# Nanobody mutations against a bacterial DUF3368 domain-containing protein

Target sequence: MIVVADTSPINYLVLIGHIEILPYFYGRVLIPPTVWEELQDANTPEQVRFWIARAPDWLETRVLLQAPDASLDFLDRGEREAIALAEQLGADRMIVDETLARGEAQRRKLSVIGTLGVLRNAARAGLLNLPEALSELQKTSFYVAPELIRSLLEEDTSRLKKA

Starting nanobody (VHH): QVKLEESGGGLVQAGGSLRLSCAASERSLRILSMAWFRQAPGAEREFVAVIFWKSGTTYYADSVKGRFTISRDNAKVTVYLQMNNLKREDTAVYFCAVARLLGNYYNPNTYDYWGQGTQVTVSS

A model of the two together, with the target as the first chain:
């Protein structure tokens, strides 16, 4: 399975202590050089910078063979490179949060999942307590519409009642 | 339920080595990670190292990185801590722990089961 990730999902999964979801479901996760740089940026939270300085073997950087095409210029550099890398590698999945980036990836026939989708799948697999994970996520700068939080929690509650 | 038993502690001179073992007494329903913590007298329990069971990914406290190695034997449901170049500040009771759910690996509250501990004493 070939999986490419953007900065946001990695940043927030590290902050809430759930980064190990990624190797659990995907084995290896690939990132372009700009995403590697963003995770080490001075403005990136210290916990994330500390983690990336000791990056695990399952997180691998891959270079682009060609610059991202100009049709991607409306996206941030990390997002442009992540989409271009996913196309270059024939990725099975992109892990990306930003709305415009997700829409563009989908238009390009790339399968996408966000931080919330990864957490939802982990809860369904019995790997975490979804209310607790969402509570931790809400303590970060990650924005989630209140309606979506409620929907995810209702789904989680309904699933657990069947158990 | 998981029963954990540590072994391998003892007295060693500074610069020496020890290997700790921690065996789960029965097959667990699910082990996400196994970790080593340590506690010196009058101090809080401190993270040392963790290994994630499926991925094999390891993380270390800064104070032990490069000197300690955590490893596992899946068949024996056993985790090891190879401790090299030991220093006097490594003197502590070392505890094995198991987490069944994800959480911050450096936080003791992430872990559901704990061993009784094994004493490591480093002399000059």
């Amino acid at each position: 399975m070939i999986v490419v990730a953007d900065t946001s999902p990695i940043n927030y999964l590290v902050l809430i202590g759930h980064i190990e979801i990624l190797p659990y479901f995907y084995g290896r996760v690939l990132i372009p050089p700009t995403v590697w740089e963003e995770l080490q940026d001075a403005n990136t939270p210290e916990q994330v910078r500390f983690w990336i300085a000791r990056a695990p073997d399952w997180l691998e950087t891959r270079v682009l063979l060609q610059a991202p095409d100009a049709s991607l210029d409306f996206l941030d550099r990390g997002e442009r490179e992540a989409i271009a890398l996913a196309e270059q590698l024939g990725a099975d999945r992109m892990i990306v949060d930003e709305t415009l980036a997700r829409g563009e990836a989908q238009r390009r026939k790339l399968s996408v999942i966000g931080t919330l989708g990864v957490l939802r799948n982990a809860a369904r697999a019995g790997l975490l307590n979804l209310p607790e994970a969402l509570s931790e996520l809400q303590k970060t700068s990650f924005y989630v519409a209140p309606e979506l939080i409620r929907s995810l929690l209702e789904e989680d509650t309904s699933r657990l009642k069947k158990a | 339920q998981v029963k954990l038993e540590e072994s391998g502690g003892g007295l060693v001179q500074a610069g020496g080595s020890l290997r700790l073992s921690c065996a789960a007494s029965e097959r667990s329903l699910r082990i996400l990670s196994m970790a080593w913590f340590r506690q010196a007298p009058g101090a809080e329990r401190e993270f040392v190292a963790v290994i994630f069971w499926k991925s094999g990914t390891t993380y270390y406290a800064d104070s032990v990185k490069g000197r300690f190695t955590i490893s596992r034997d899946n068949a024996k449901v056993t985790v090891y801590l190879q401790m090299n170049n030991l220093k006097r500040e490594d003197t502590a009771v070392y505890f094995c722990a198991v987490a069944r759910l994800l959480g911050n690996y450096y936080n003791p509250n992430t872990y559901d089961y704990w061993g009784q501990g094994t004493q490591v004493t480093v002399s000059s």

The target site combines helical residues, including L15, I16, H18, E20, I21, P23, Y24 and W51, with loop residues such as G17, W58, L127 and L128. The nanobody meets it mainly through its CDR2 and CDR3 loops. Numbering is sequential along each chain, without an antibody scheme.

All structures and binding effects here are computed, and none is measured. Each variant is built from and compared with the reference, the best design so far.

## L101D

Q: Nanobody L101, in CDR3, rests against target L127. What does aspartate do here?

A: Predicted affinity decreases, and the model cannot place the nanobody reliably. A charged carboxylate is probably a poor partner for leucine's hydrocarbon side chain.

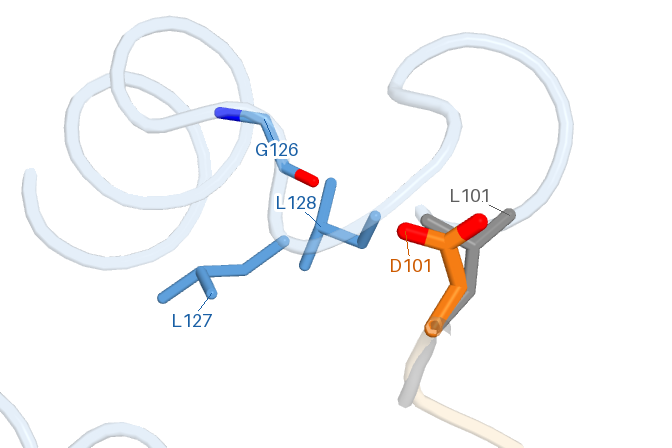
L101D overlaid on the earlier pose near target G126, L127 and L128, with the old side chain gray, the new one orange and target residues blue. Only one of the repeated predictions is pictured each time, with dashes for its possible hydrogen bonds; the text counts only contacts that most of the models share.

## K54T and T57A

Q: In CDR2, K54 lies against target Y24, while T57 touches target E20 and W58 and hydrogen-bonds to W58. What if both are shortened?

A: The variant underperforms in silico, and its placement is uncertain. Threonine lacks lysine's reach and alanine has no hydroxyl, so either mutation could be responsible.

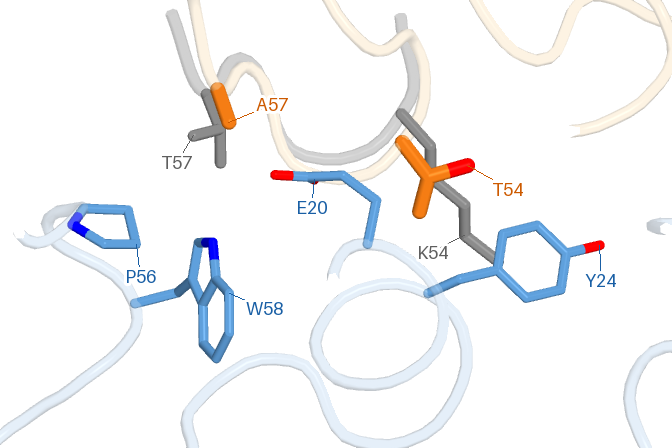
K54T and T57A near target E20, Y24 and W58.

## L101R

Q: How does positively charged arginine fare in place of the nanobody leucine touching target L127?

A: It is predicted to diminish binding, and no dependable arrangement emerges. With both charges disfavored, this position appears to need a nonpolar side chain.

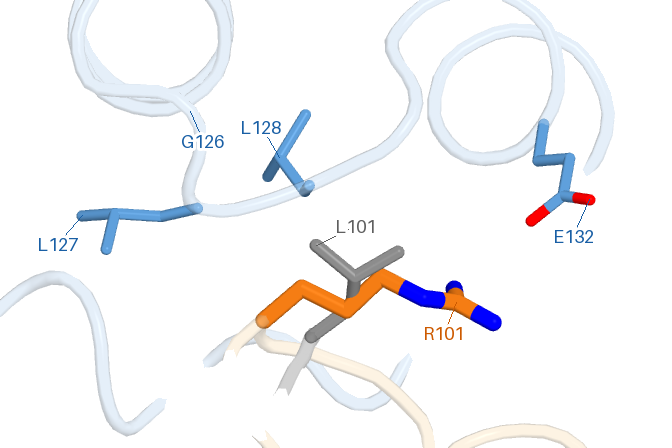
L101R near target L127, L128 and E132.

## N104Y and T110K

Q: In CDR3, N104 hydrogen-bonds to the backbone of target G17, and T110 has no lasting target contact. What follows from introducing tyrosine and lysine?

A: Predicted affinity increases, and this variant becomes the reference. Y104 lies against target I16 and G17 and hydrogen-bonds to the L15 backbone, while K110 forms a salt bridge with target E132. Nanobody L102 also gains contact with target L128, and framework K65 stops touching target R54. Added packing and charge pairing may both help, but their contributions cannot be separated.

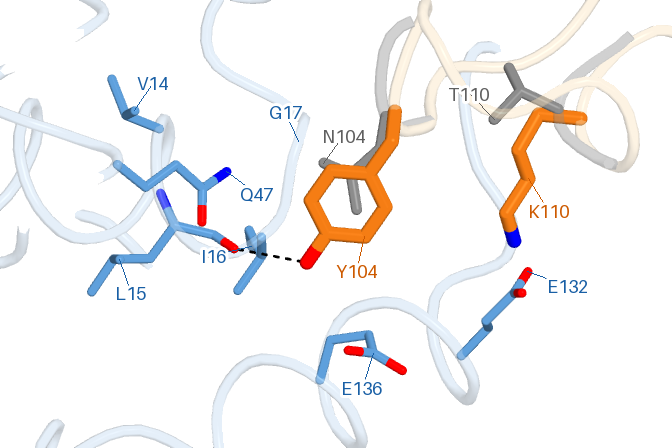
N104Y and T110K near target L15, I16, G17 and E132.

## Y104F

Q: Nanobody Y104 touches target I16 and G17 and bonds to the L15 backbone. What happens without its hydroxyl?

A: The mutation is expected to enhance affinity and is carried forward. F104 gives up the hydrogen bond but sits against target L15, I16 and G17, and nanobody L101 now also reaches target L128. This largely nonpolar patch seems to value the ring over the polar group.

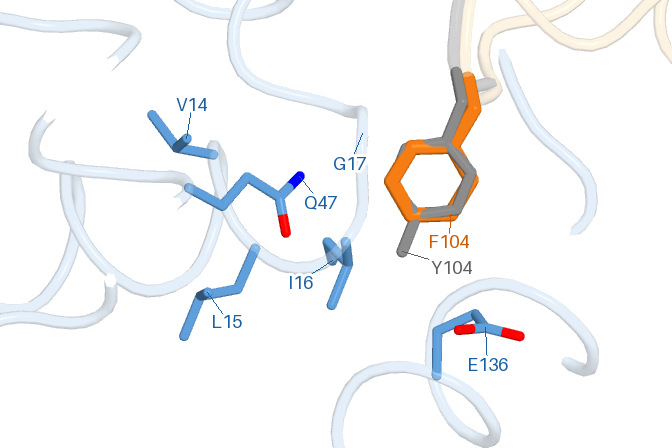
Y104F near target L15, I16 and G17.

## F52L and S55G

Q: In CDR2, F52 leans on target E20, while S55 hydrogen-bonds to E20 and touches target P23. How do leucine and glycine compare?

A: The variant is much less likely to bind, by the model, which finds no trustworthy fit. Losing the ring, losing the hydroxyl or loosening the loop with glycine could each contribute.

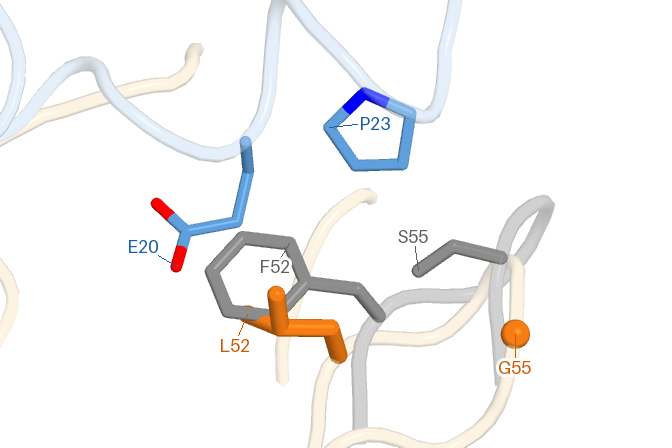
F52L and S55G near target E20 and P23.

## Y59F

Q: Y59, in CDR2, hydrogen-bonds to target E20 and W51 and rests against W51. What does removing this hydroxyl do?

A: Predicted affinity decreases sharply, leaving the binding geometry unresolved. Unlike the hydroxyl at position 104, this one has polar side-chain partners that probably help anchor the nanobody.

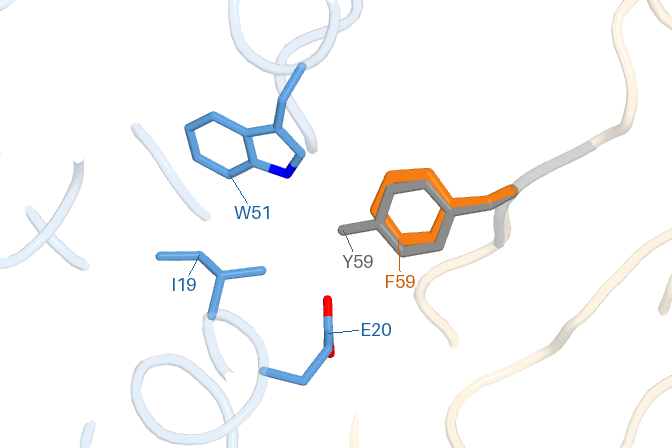
Y59F overlaid on the earlier pose near target I19, E20 and W51.

## S55N and L101A

Q: Nanobody S55 bonds to target E20 beside P23, and L101 touches target L127 and L128. What comes of enlarging the first and trimming the second?

A: The pair is expected to reduce affinity greatly, and the model settles on no clear orientation. Asparagine may misfit serine's space, and alanine may fall short of the leucines; neither effect is isolated.

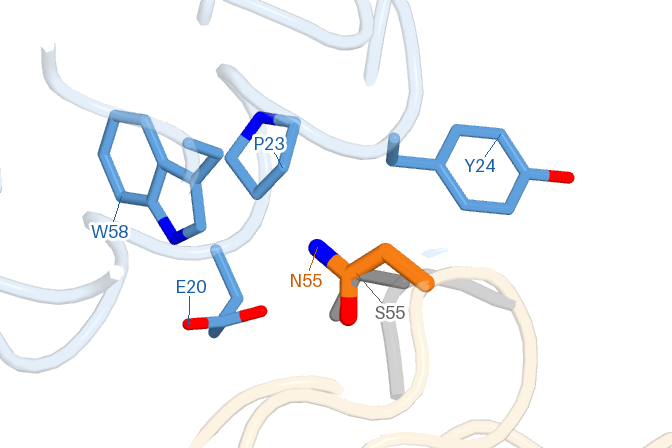
S55N overlaid on the earlier pose near target E20, P23 and Y24.

## L102F

Q: L102, in CDR3, touches target H18, I21, L127 and L128, and its backbone hydrogen-bonds to that of L127. What does phenylalanine change?

A: It is predicted to boost binding substantially and joins the reference. F102 keeps the backbone bond and the contacts with target H18, I21 and L127, trading L128 for E20 and Y24. Nanobody L32, in CDR1, now meets target Y24, and F104 meets target E136. The broader ring probably fills the space between helix and loop more completely.

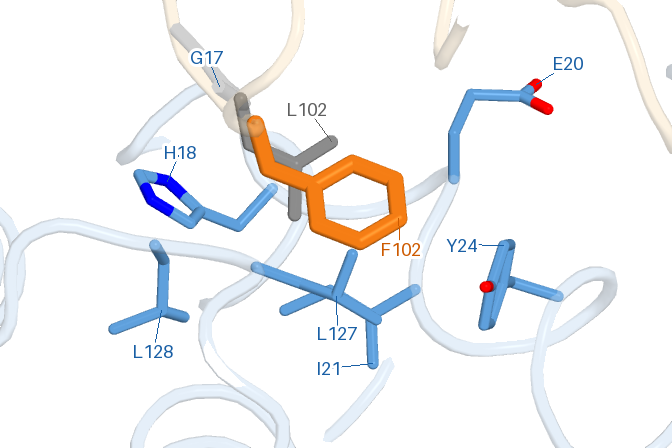
L102F near target H18, E20, I21, Y24 and L127.

## L101M

Q: Nanobody L101 lies against target L127 and L128. How does methionine compare?

A: Predicted affinity is essentially unchanged, and the reference keeps leucine. M101 touches the same residues, suggesting that nonpolar character and adequate size matter more than exact shape.

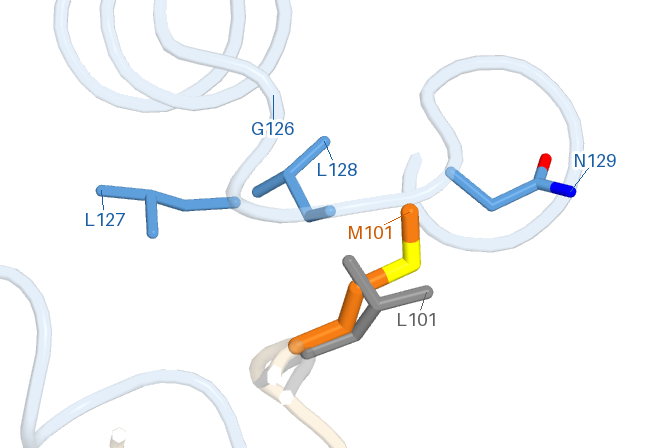
L101M near target L127 and L128.

## G103L

Q: G103, in CDR3, only grazes target G17 and H18. What if it gains a leucine side chain?

A: The variant underperforms badly in silico, with no convincing placement. Such light contacts do not explain the loss. Leucine may lack room, or the loop may need backbone angles that glycine adopts easily.

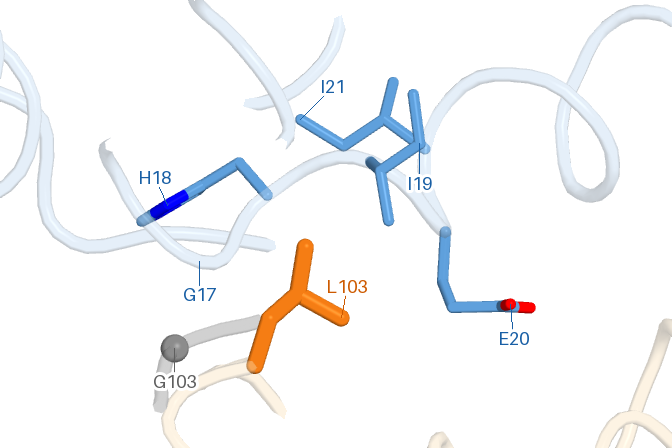
G103L overlaid on the earlier pose near target G17 and H18.

## Y59F in the F102 background

Q: Nanobody Y59 still bonds to target E20 and W51. What does phenylalanine do now that F102 is present?

A: It is again predicted to diminish binding, though less severely. F59 stays against target W51 but loses both hydrogen bonds, and nanobody T57 no longer rests on target E20. F102 may hold the complex in place without making up for the hydroxyl.

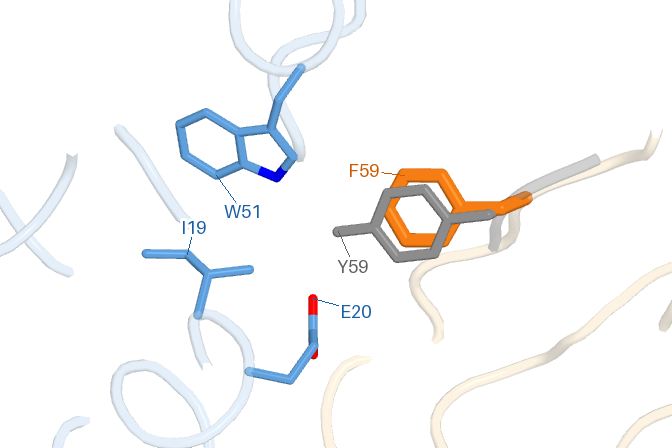
Y59F near target I19, E20 and W51.

## F102Q and F104V

Q: Nanobody F102 touches target H18, E20, I21, Y24 and L127, while F104 touches target L15, I16, G17 and E136. What happens with glutamine and valine?

A: Predicted affinity decreases steeply, and the complex has no well-defined arrangement. Polar glutamine and small valine both probably sacrifice nonpolar packing, in unknown shares.

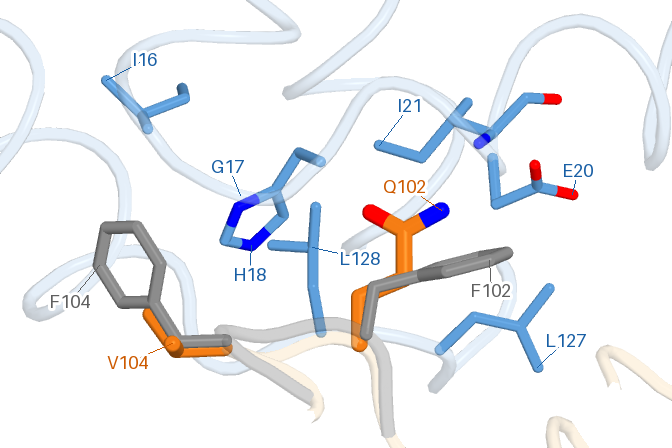
F102Q and F104V overlaid on the earlier pose near target I16, H18, I21 and L127.

## F102E

Q: Nanobody F102 sits between target L127 and the helix bearing E20 and I21. What does glutamate alone do?

A: The variant is far less likely to bind, by the model, and its position is indeterminate. Glutamate would put a negative charge among nonpolar residues and near target E20, both plausibly costly.

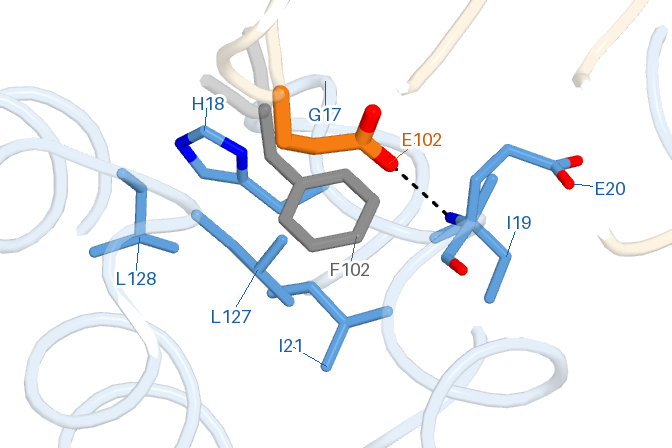
F102E near target H18, E20, I21 and L127.

## F52W

Q: Nanobody F52 rests against target E20. How does a larger aromatic side chain fare?

A: Tryptophan is expected to reduce affinity markedly, and no reliable fit is found. Its double ring may crowd the neighboring CDR2 residues that bond to target E20.

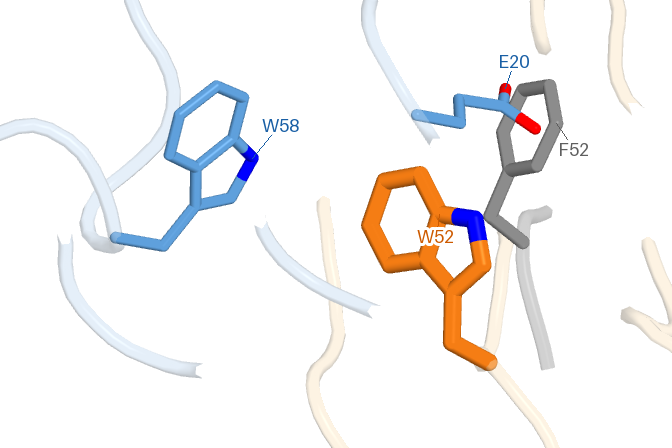
F52W near target E20 and W58.

## S55D

Q: Nanobody S55 hydrogen-bonds to target E20 and touches P23. What follows from aspartate here?

A: The mutation is predicted to diminish binding strongly. D55 keeps target P23 but loses the E20 bond, and the nanobody shifts. Its T57 loses packing against target E20 and the bond to W58, while Y59 no longer lies against target W51. Replacing a hydrogen-bond donor with a carboxylate that repels E20 is the likely cause.

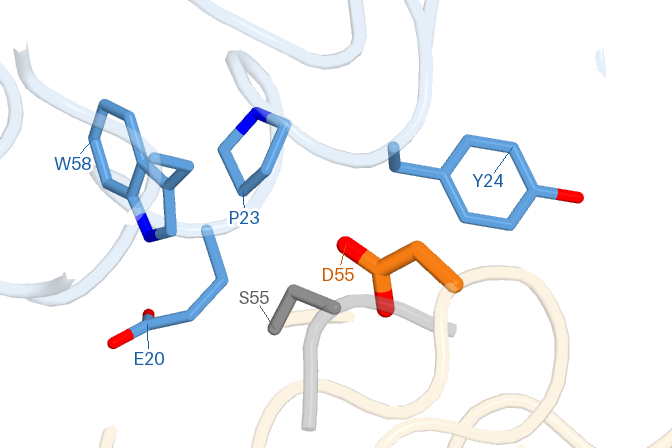
S55D near target E20, P23 and W58.

## T57Y

Q: Nanobody T57 now hydrogen-bonds to target E20 and W58 and nestles against E20. What does tyrosine do?

A: It underperforms by a wide margin in silico, with the docking left in doubt. Tyrosine keeps a hydroxyl but carries it much farther out, on a ring that may not fit.

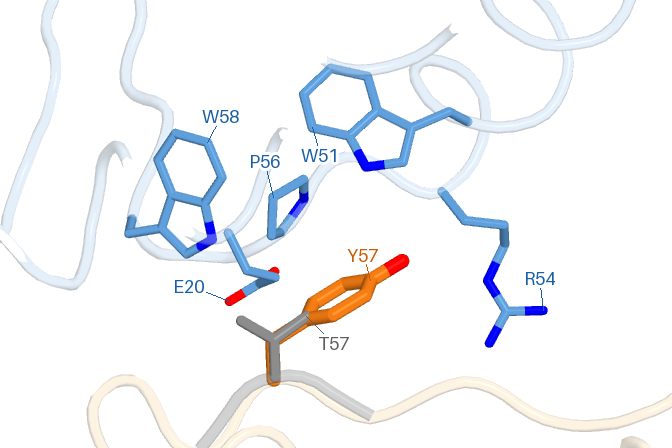
T57Y overlaid on the earlier pose near target E20, W51 and W58.

## F104L

Q: Nanobody F104 spans target L15, I16, G17 and E136. How does leucine compare?

A: Predicted affinity decreases. Of those contacts, L104 retains only G17, suggesting that covering this patch takes the reach of a ring.

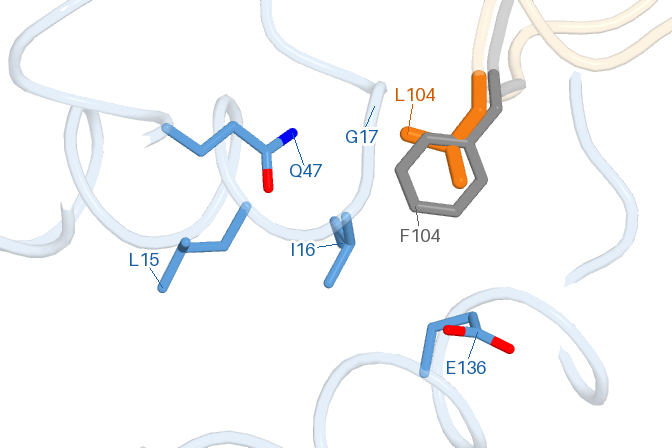
F104L near target L15, I16, G17 and E136.

## The resulting design

The best design carries L102F, N104F and T110K. It far outperforms the starting nanobody in silico, and its interface is modelled with confidence.

Its sequence: QVKLEESGGGLVQAGGSLRLSCAASERSLRILSMAWFRQAPGAEREFVAVIFWKSGTTYYADSVKGRFTISRDNAKVTVYLQMNNLKREDTAVYFCAVARLFGFYYNPNKYDYWGQGTQVTVSS

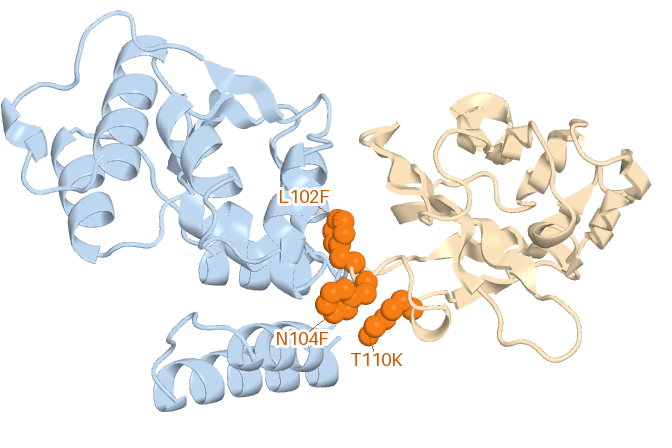
The final complex, with the target pale blue, the nanobody pale orange and side chains that differ from the start as orange spheres.

## What this target wants from a binder

The predictions favor a nonpolar CDR3 surface: phenylalanine at 102 among target H18, I21, Y24 and L127, phenylalanine at 104 across target L15 to G17, and leucine or methionine at 101 against target L127 and L128. Glycine is preferred to leucine at 103. K110 pairs with target E132, although its benefit is never tested alone.

In CDR2, they favor hydroxyl groups positioned around target E20: small S55 and T57, and the longer Y59, with the latter two also bonding to target W58 and W51, respectively. F52 rests against E20, and K54 lies against target Y24 and bonds to its backbone, though K54's own importance is not isolated.

The predictions argue against charge at 101, acids at 55 or 102, extra bulk at 52, 57 or 103, leucine in place of the ring at 104, and removing the Y59 hydroxyl.